The surface this binder covers is a stretch of β-sheet with a helix beside it. One target strand is studded with acidic side chains, another is mostly hydrophobic with a histidine in it, and the neighboring helix offers a mix of polar and greasy residues. The target is a DUF4279 domain-containing protein from Bacteroidota, and the sequence shown may be only one domain of it. The binder is a minibinder of 94 residues. The structures described here are computed, and so is every effect on binding, judged from how a structure prediction model scored the interface; nothing was measured.

Target sequence: MVETRGYTYFAIATDNAELELSEFKKYLTIAPTKFEKMFERGTVPKFTKWKYASGELKNPHFFEEVEKLITALHPYKEEFKKLKVAYPDLNFFLEVVIYLGDESPGLHFSNTTIEFLNYLGAEIDCDIYNDK

Starting binder sequence: RRFRRDDLDFEVVRYKQFTLPGGLRVRLAAFRFRDPRGRERERVRARIKSASNAAPVADLDLNLSDAIRLAFAPDDDDAALVRAIEDQFARSAR

Backbone model:
Amino acid sequence: MVETRGYTYFAIATDNAELELSEFKKYLTIAPTKFEKMFERGTVPKFTKWKYASGELKNPHFFEEVEKLITALHPYKEEFKKLKVAYPDLNFFLEVVIYLGDESPGLHFSNTTIEFLNYLGAEIDCDIYNDK
Amino acid sequence: RRFRRDDLDFEVVRYKQFTLPGGLRVRLAAFRFRDPRGRERERVRARIKSASNAAPVADLDLNLSDAIRLAFAPDDDDAALVRAIEDQFARSAR
């Protein structure tokens, strides 16, 4: 039996090369778990990304880690909003990557998660890899 | 059409877009690609966003198998799957 697994993170992406981690720090008191600067490896990555990741997605309670992630970010909701207002072209999104095994979990996002993302104009991006 | 990302070559098989009750827009893209061992694999990308700031607050519950089947279904053979997904969301969005 192959277990379904995955990972999740919240991200803020931009192609504005002048935005550095220091500018994000002016708005956000929460530190990212990873910061990727566009073109740090030559022609890639194509976007700067401020990322905050949660634990591994796995059964049982596959989407519990998404809820934990959003709960951890929720106290900073207004800081994120101020950043979005200052830089409206920033792309806010929740990434959920799923490597599908023998069991197919339901895709579930709580009303709290959807409300948080909607407040920030953020998109949910689910990327699902399957054998067939 | 095809494109390359992460050293993998993806063929776009199908793209669908629909709006759930309450204004959540869903975009599904179905892809085929070869893994590094040469086996053909499937990928589905689902992008979900509220169409409006005033969208009703509700849990989103979506049967993943139904979403995958819908992502690959021909447009003239998908009506029952779209309805099933809409009905599931309508029940959870009380």

In the starting model, the binder's fourth strand (R41 to S50) paired with target residues I124 to N130, and its arginines faced the target's D125, D127 and D131. The binder's fifth strand paired with the target's L107 and F109. L64, on the helix that follows, rested against the target's P105 and I128. This design was the first current lead.

The first mutant combined F33L, A58V, L60Y and D61Y. In the lead, F33 packed against the target's Y129, A58 made only faint contact with N111 and I114, L60 paired with and packed on F109, and D61 hydrogen-bonded to H108. Per the model, binding after these four mutations moved downward relative to the current lead, which was kept. L33, V58 and Y60 held the same contacts as their predecessors, while Y61 packed on H108 without the hydrogen bond. Losing that polar contact may have mattered, but the four mutations cannot be separated.

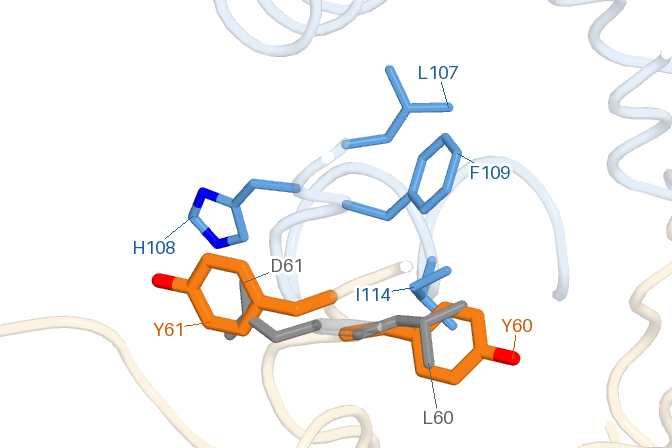
L60Y and D61Y beside target residues L107, H108, F109 and I114, with the old side chains gray, the new ones orange and the target's blue. The close-ups each come from a single predicted structure, whose polar contacts are dashed; the discussion ignores those that don't recur across predictions.

The next mutant carried R41H, E42H, R43P and V44W, all on the fourth strand. R41 formed a salt bridge with the target's D131 and R43 one with D127; E42 and V44 paired through their backbones with N130 and I128. Think of this set as a large predicted downgrade to binding, so the lead stood. The model could not place the four new residues reliably, leaving no contacts to interpret. One plausible factor is the loss of two positive charges opposite target aspartates.

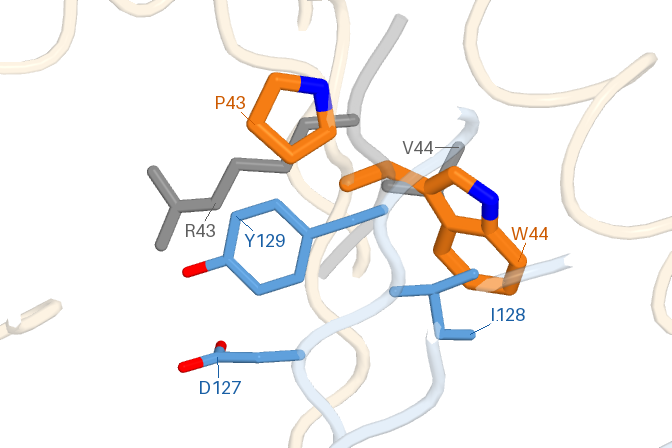
R43P and V44W beside target residues D127, I128 and Y129.

A46L was tried alone. A46, mid-strand, paired through its backbone with the target's C126, and its small side chain added no packing. What was modeled in this case appeared to enhance binding to the target, and L46 was carried forward in a new lead. The backbone pairing stayed, and the leucine now packed on C126. The likely reason is size: a larger hydrophobic side chain covered more of the surface.

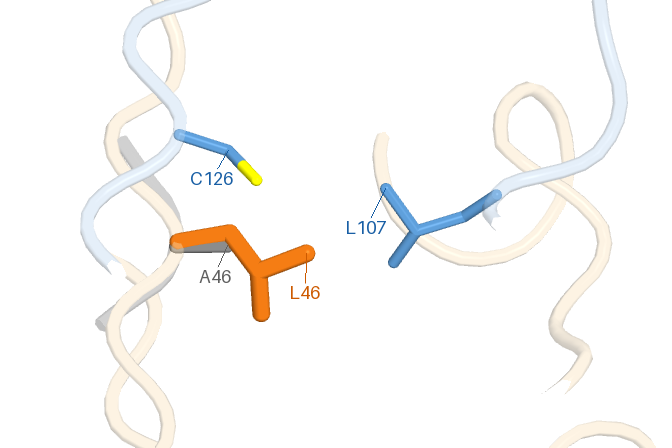
A46L beside target residues L107 and C126.

L62S changed a residue of the fifth strand that both paired with and packed on the target's L107. Applied to this binder, it yielded a much looser predicted binder of the target, and the lead was unchanged. S62 kept the pairing and some packing on L107, but V44, L46 and R47 lost their packing on I128, C126 and E123. Serine is smaller and more polar than leucine, so it probably covered the hydrophobic L107 less well.

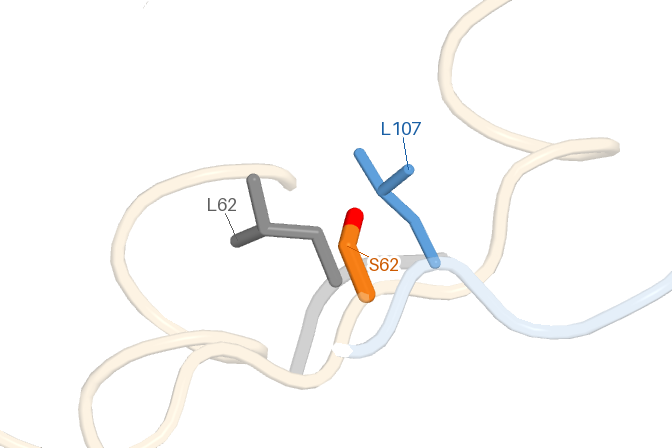
L62S beside target residue L107.

V57I came next, in a loop where V57 only grazed the target's N111. The mutation was predicted to render the binder about as potent as the current lead at binding the target, and the lead was retained. I57 grazed N111 in the same way. The two side chains are alike in character, and neither had much contact to gain or lose.

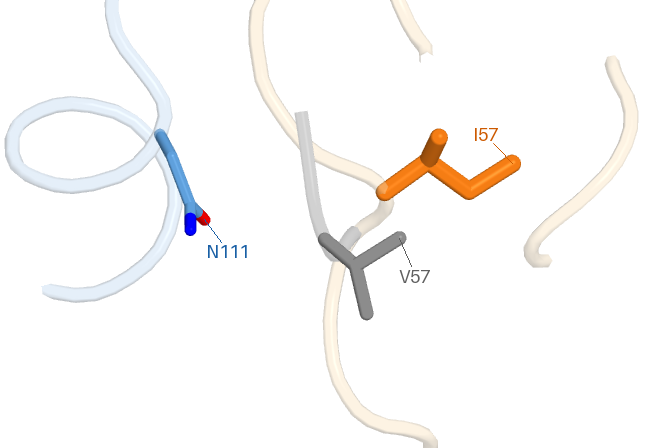
V57I beside target residue N111.

Consider L64I, at the helix position that packed on the target's P105 and I128. Relative to the current lead, the predicted affinity of this mutant was neither clearly raised nor lowered, and L64 remained. I64 packed on L100, P105 and L107 instead, S52 gained a backbone hydrogen bond to N118, and V44 lost its packing on I128. Isoleucine and leucine are equally greasy and similar in size, which fits the small effect.

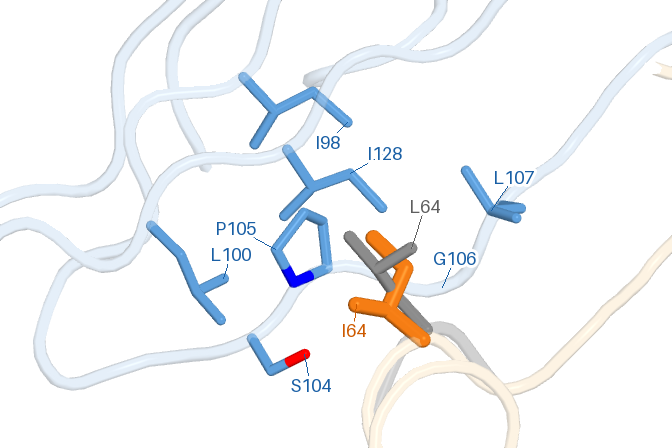
L64I beside target residues I98, L100, S104, P105, G106, L107 and I128.

D61H replaced the aspartate that hydrogen-bonded to the target's H108. Per the model, binding after D61H moved neither up nor down to any clear degree, and the lead was not replaced. H61 packed on H108, while the binder's D59 picked up a hydrogen bond to that same histidine. One polar contact seems to have stood in for another.

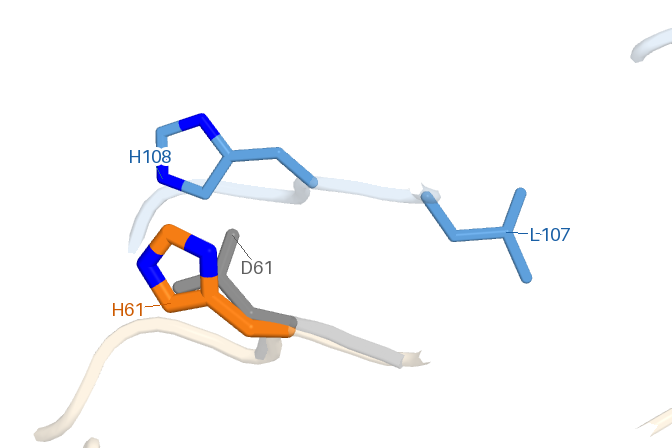
D61H beside target residues L107 and H108.

Another mutant joined R45Y, S50Y, P56S and L60Q. R45 formed a salt bridge with the target's D125, S50 packed on N118, P56 on I114, and L60 paired with and packed on F109. Think of this combination as a severe predicted downgrade to binding; the lead survived it. The binder shifted on the target. Y45 kept a hydrogen bond to D125 but no salt bridge, Y50 packed on I114 and N118, S56 lost steady contact, and Q60 exchanged its F109 contacts for a backbone hydrogen bond to N111. Lost charge at 45 and lost grease at 60 are both plausible causes, and the mutant does not separate them.

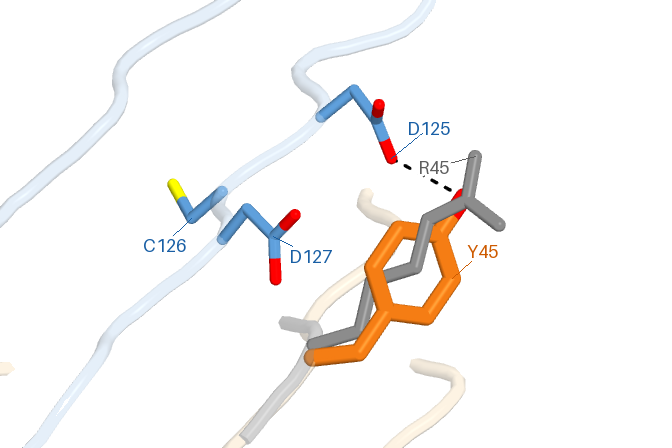
R45Y beside target residues D125, C126 and D127.

F33Y, A58K, L60I and L64I were then made together. F33 packed on the target's Y129, A58 barely reached N111 and I114, L60 paired with and packed on F109, and L64 packed on P105 and I128. What was modeled here appeared to enhance binding to the target, and all four mutations joined L46 in a new lead. Y33 still packed on Y129 and K58 still made only faint contact. I60 added I114 to its packing, and I64 added S104 and L107. V57 now packed on N111 and E115, and R41 hydrogen-bonded to the backbone of D131, although V44 and S50 lost packing on I128 and N118. Broader hydrophobic cover is a reasonable explanation, but no single mutation can claim the gain.

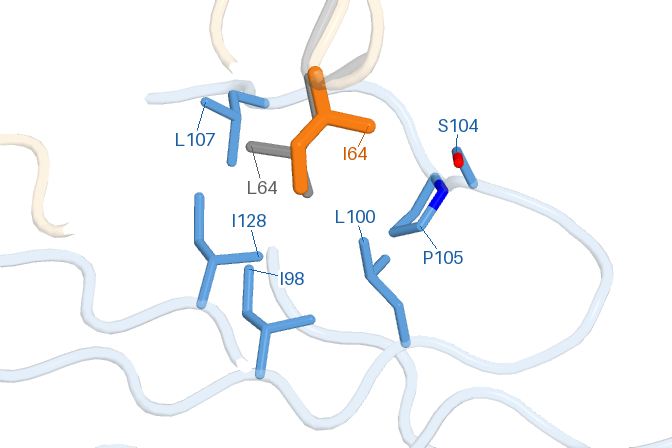
L64I beside target residues I98, L100, S104, P105, L107 and I128.

E42Q altered a fourth-strand residue that paired through its backbone with the target's N130. Applied to the new lead, it yielded a looser predicted binder of the target, and E42 stayed. The contacts do not explain this: Q42 kept the pairing and added a hydrogen bond to N130, and F10 gained packing on Y129, against only the loss of V57's packing on N111. The mutation did remove a negative charge, which may have been useful there.

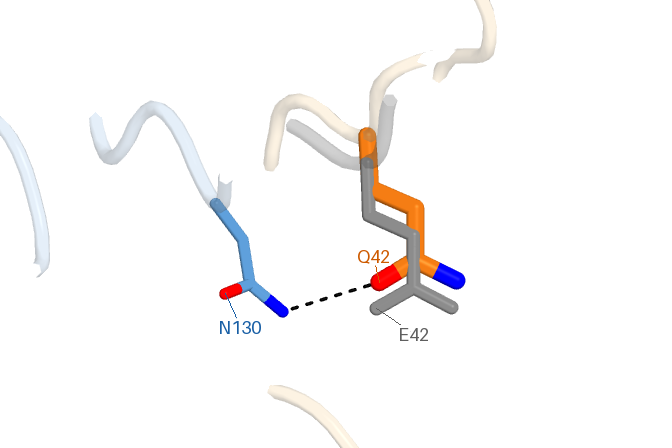
E42Q beside target residue N130.

The following mutant held Y33I, E42R, L46W and R94L. Y33 packed on the target's Y129, E42 paired with N130, L46 paired with and packed on C126, and R94 barely touched N111. Together the mutations were predicted to render the binder far less potent than the current lead, which was kept. I33 hardly met Y129, R42 kept its pairing and hydrogen-bonded to the backbone of K132, W46 kept its pairing but lost its packing on C126, and L94 had no steady contact. R41 formed a salt bridge with D131, which did not rescue the prediction. Tryptophan may simply be too bulky for position 46, though the other changes could share the blame.

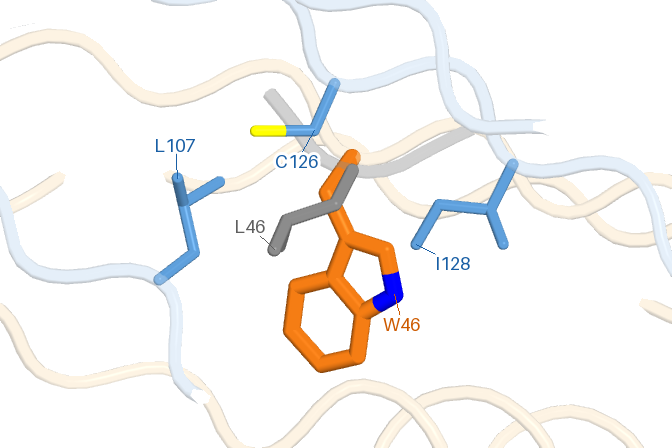
L46W beside target residues L107, C126 and I128.

Consider L46K, made alone at the same position, where L46 paired with and packed on the target's C126. Relative to the current lead, the predicted affinity of this mutant was sharply lowered, and L46 remained. K46 kept the backbone pairing but lost the packing, and new contacts from R5 and F10 to Y129, and from S50 to N118, did not make up for it. A charged side chain is probably a poor substitute for a greasy one here.

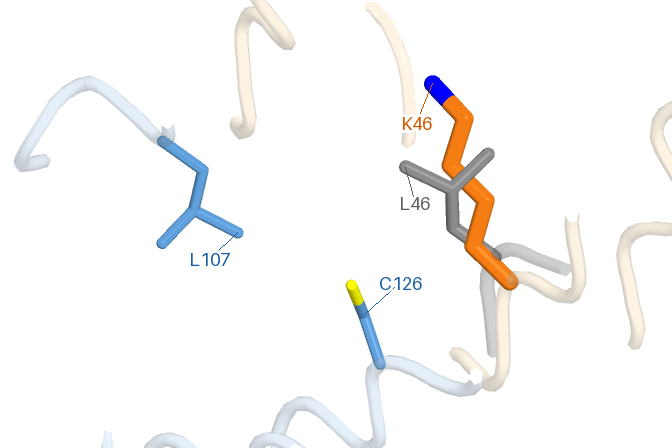
L46K beside target residues L107 and C126.

I48L changed a residue that paired through its backbone with the target's I124. Per the model, binding after I48L moved neither up nor down appreciably, and the lead stayed. L48 kept the pairing and added packing on I124. Exchanging one hydrophobic side chain for another of the same size appears to matter little here.

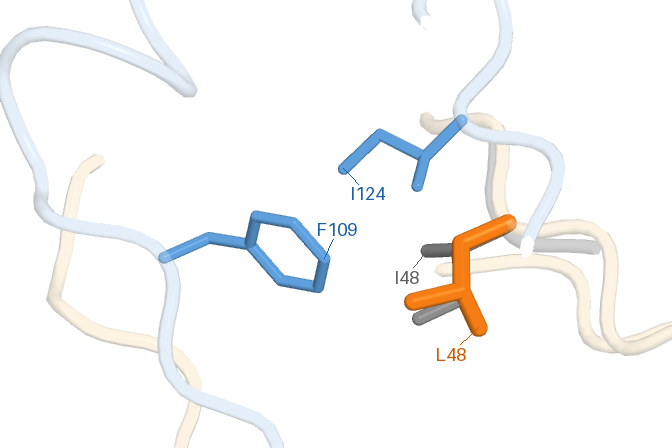
I48L beside target residues F109 and I124.

R45K replaced the arginine that packed on and formed a salt bridge with the target's D125. Think of it as a roughly neutral mutation for predicted binding; R45 was retained. K45 formed salt bridges with both D125 and D127, and R47 gained one with D125. The positive charge was preserved, which probably accounts for the similar result.

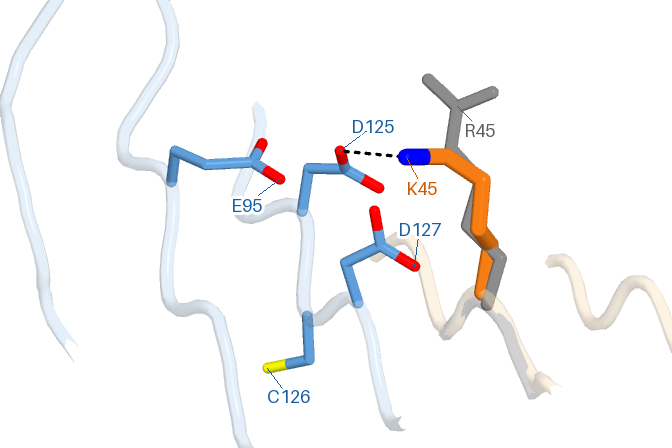
R45K beside target residues E95, D125, C126 and D127.

V57I was tested again, now on a lead in which V57 packed on the target's N111, I114 and E115. What was modeled in this case appeared to leave binding to the target essentially unaffected, and V57 stayed. I57 packed on N111 and E115 but no longer on I114. The extra bulk brought no new contact.

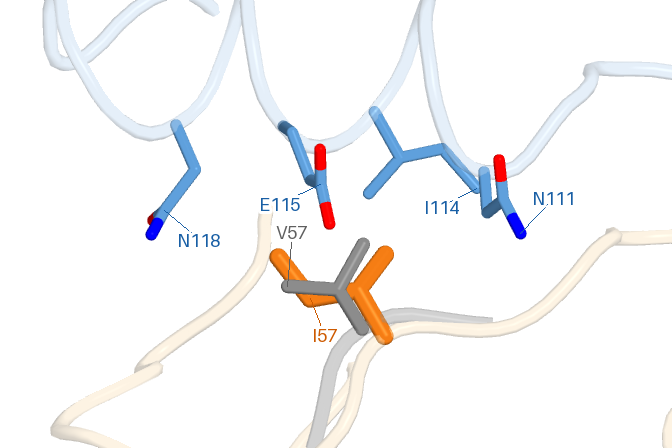
V57I beside target residues N111, I114, E115 and N118.

L46A, D59V, I60V and D61S formed the next mutant. L46 paired with and packed on the target's C126; D59 packed on H108 and S110 and hydrogen-bonded to the backbone of N111; I60 paired with F109 and packed on F109 and I114; D61 only brushed L107 and H108. Applied to this binder, the set yielded a looser predicted binder of the target, and the lead held. A46 lost its packing on C126, V59 lost the hydrogen bond and most of its contact, and V57 lost its packing on N111 and E115. V60 and S61 touched what their predecessors had. Smaller or less polar side chains at 46 and 59 may be responsible, but the mutant cannot say which.

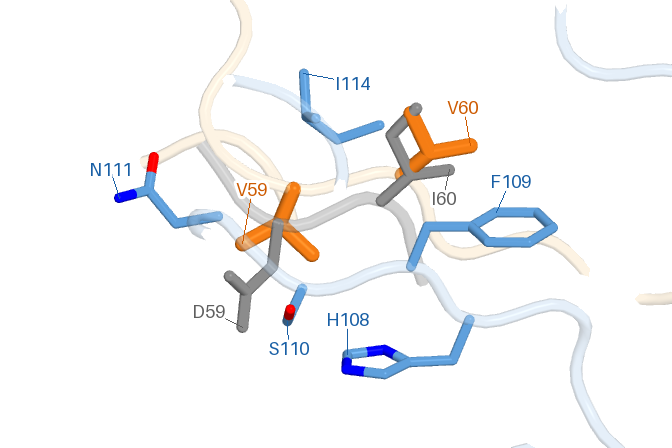
D59V and I60V beside target residues H108, F109, S110, N111 and I114.

The last mutant brought together Y33I, D59L, I60R and I64Q. Y33 packed on the target's Y129, D59 hydrogen-bonded to the backbone of N111, I60 paired with and packed on F109, and I64 packed on S104, P105, L107 and I128. These mutations were predicted to render the binder far less potent than the current lead, which therefore stood. I33 barely met Y129, L59 packed on F109 without the hydrogen bond, and R60 paired with L107 in place of F109 and lost its packing. Q64 actually touched more of the target than I64 had, with new hydrogen bonds to S104 and G106. Contact count alone is thus a poor guide, and a charged residue at the greasy position 60 is one likely cost.

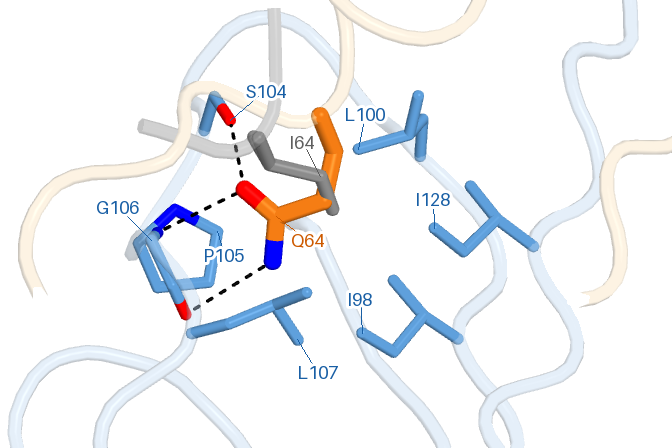
I64Q beside target residues I98, L100, S104, P105, G106, L107 and I128.

The best design overall was therefore the lead built from A46L followed by F33Y, A58K, L60I and L64I, and it was predicted to bind better than the starting design.

Final binder sequence: RRFRRDDLDFEVVRYKQFTLPGGLRVRLAAFRYRDPRGRERERVRLRIKSASNAAPVKDIDLNISDAIRLAFAPDDDDAALVRAIEDQFARSAR

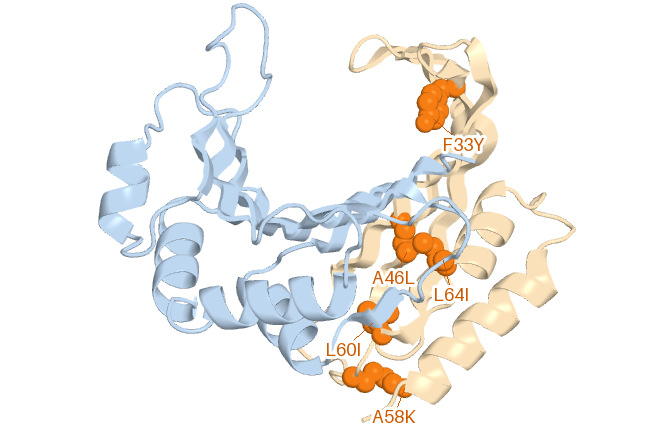
The whole final complex, with the target pale blue, the binder pale orange and the side chains that differ from the start shown as orange spheres.

What the predictions favor for this target is a binder that pairs with both of its strands and matches the chemistry of each. Against the hydrophobic strand, position 62 calls for a leucine rather than a small polar residue, and position 60 appears to want a greasy side chain such as leucine or isoleucine, although its changes always came with others. Opposite C126, position 46 favors leucine: it beat alanine and lysine in single mutations, and tryptophan fared badly in company. Opposite the acidic strand, position 45 seems to need a positive charge, with arginine and lysine about equal, and the arginines at 41 and 43 are best left alone. Position 42 favors glutamate, for reasons the contacts do not show. An aromatic residue at 33, facing Y129, and an aspartate at 59, near N111, look worth keeping, though neither was tested alone. Positions 48, 57 and 64 accept exchanges between similar hydrophobic residues, and 61 tolerates histidine in place of aspartate. The changes to avoid are polar or charged side chains where the binder meets greasy surface, and the loss of positive charge where it meets the aspartates.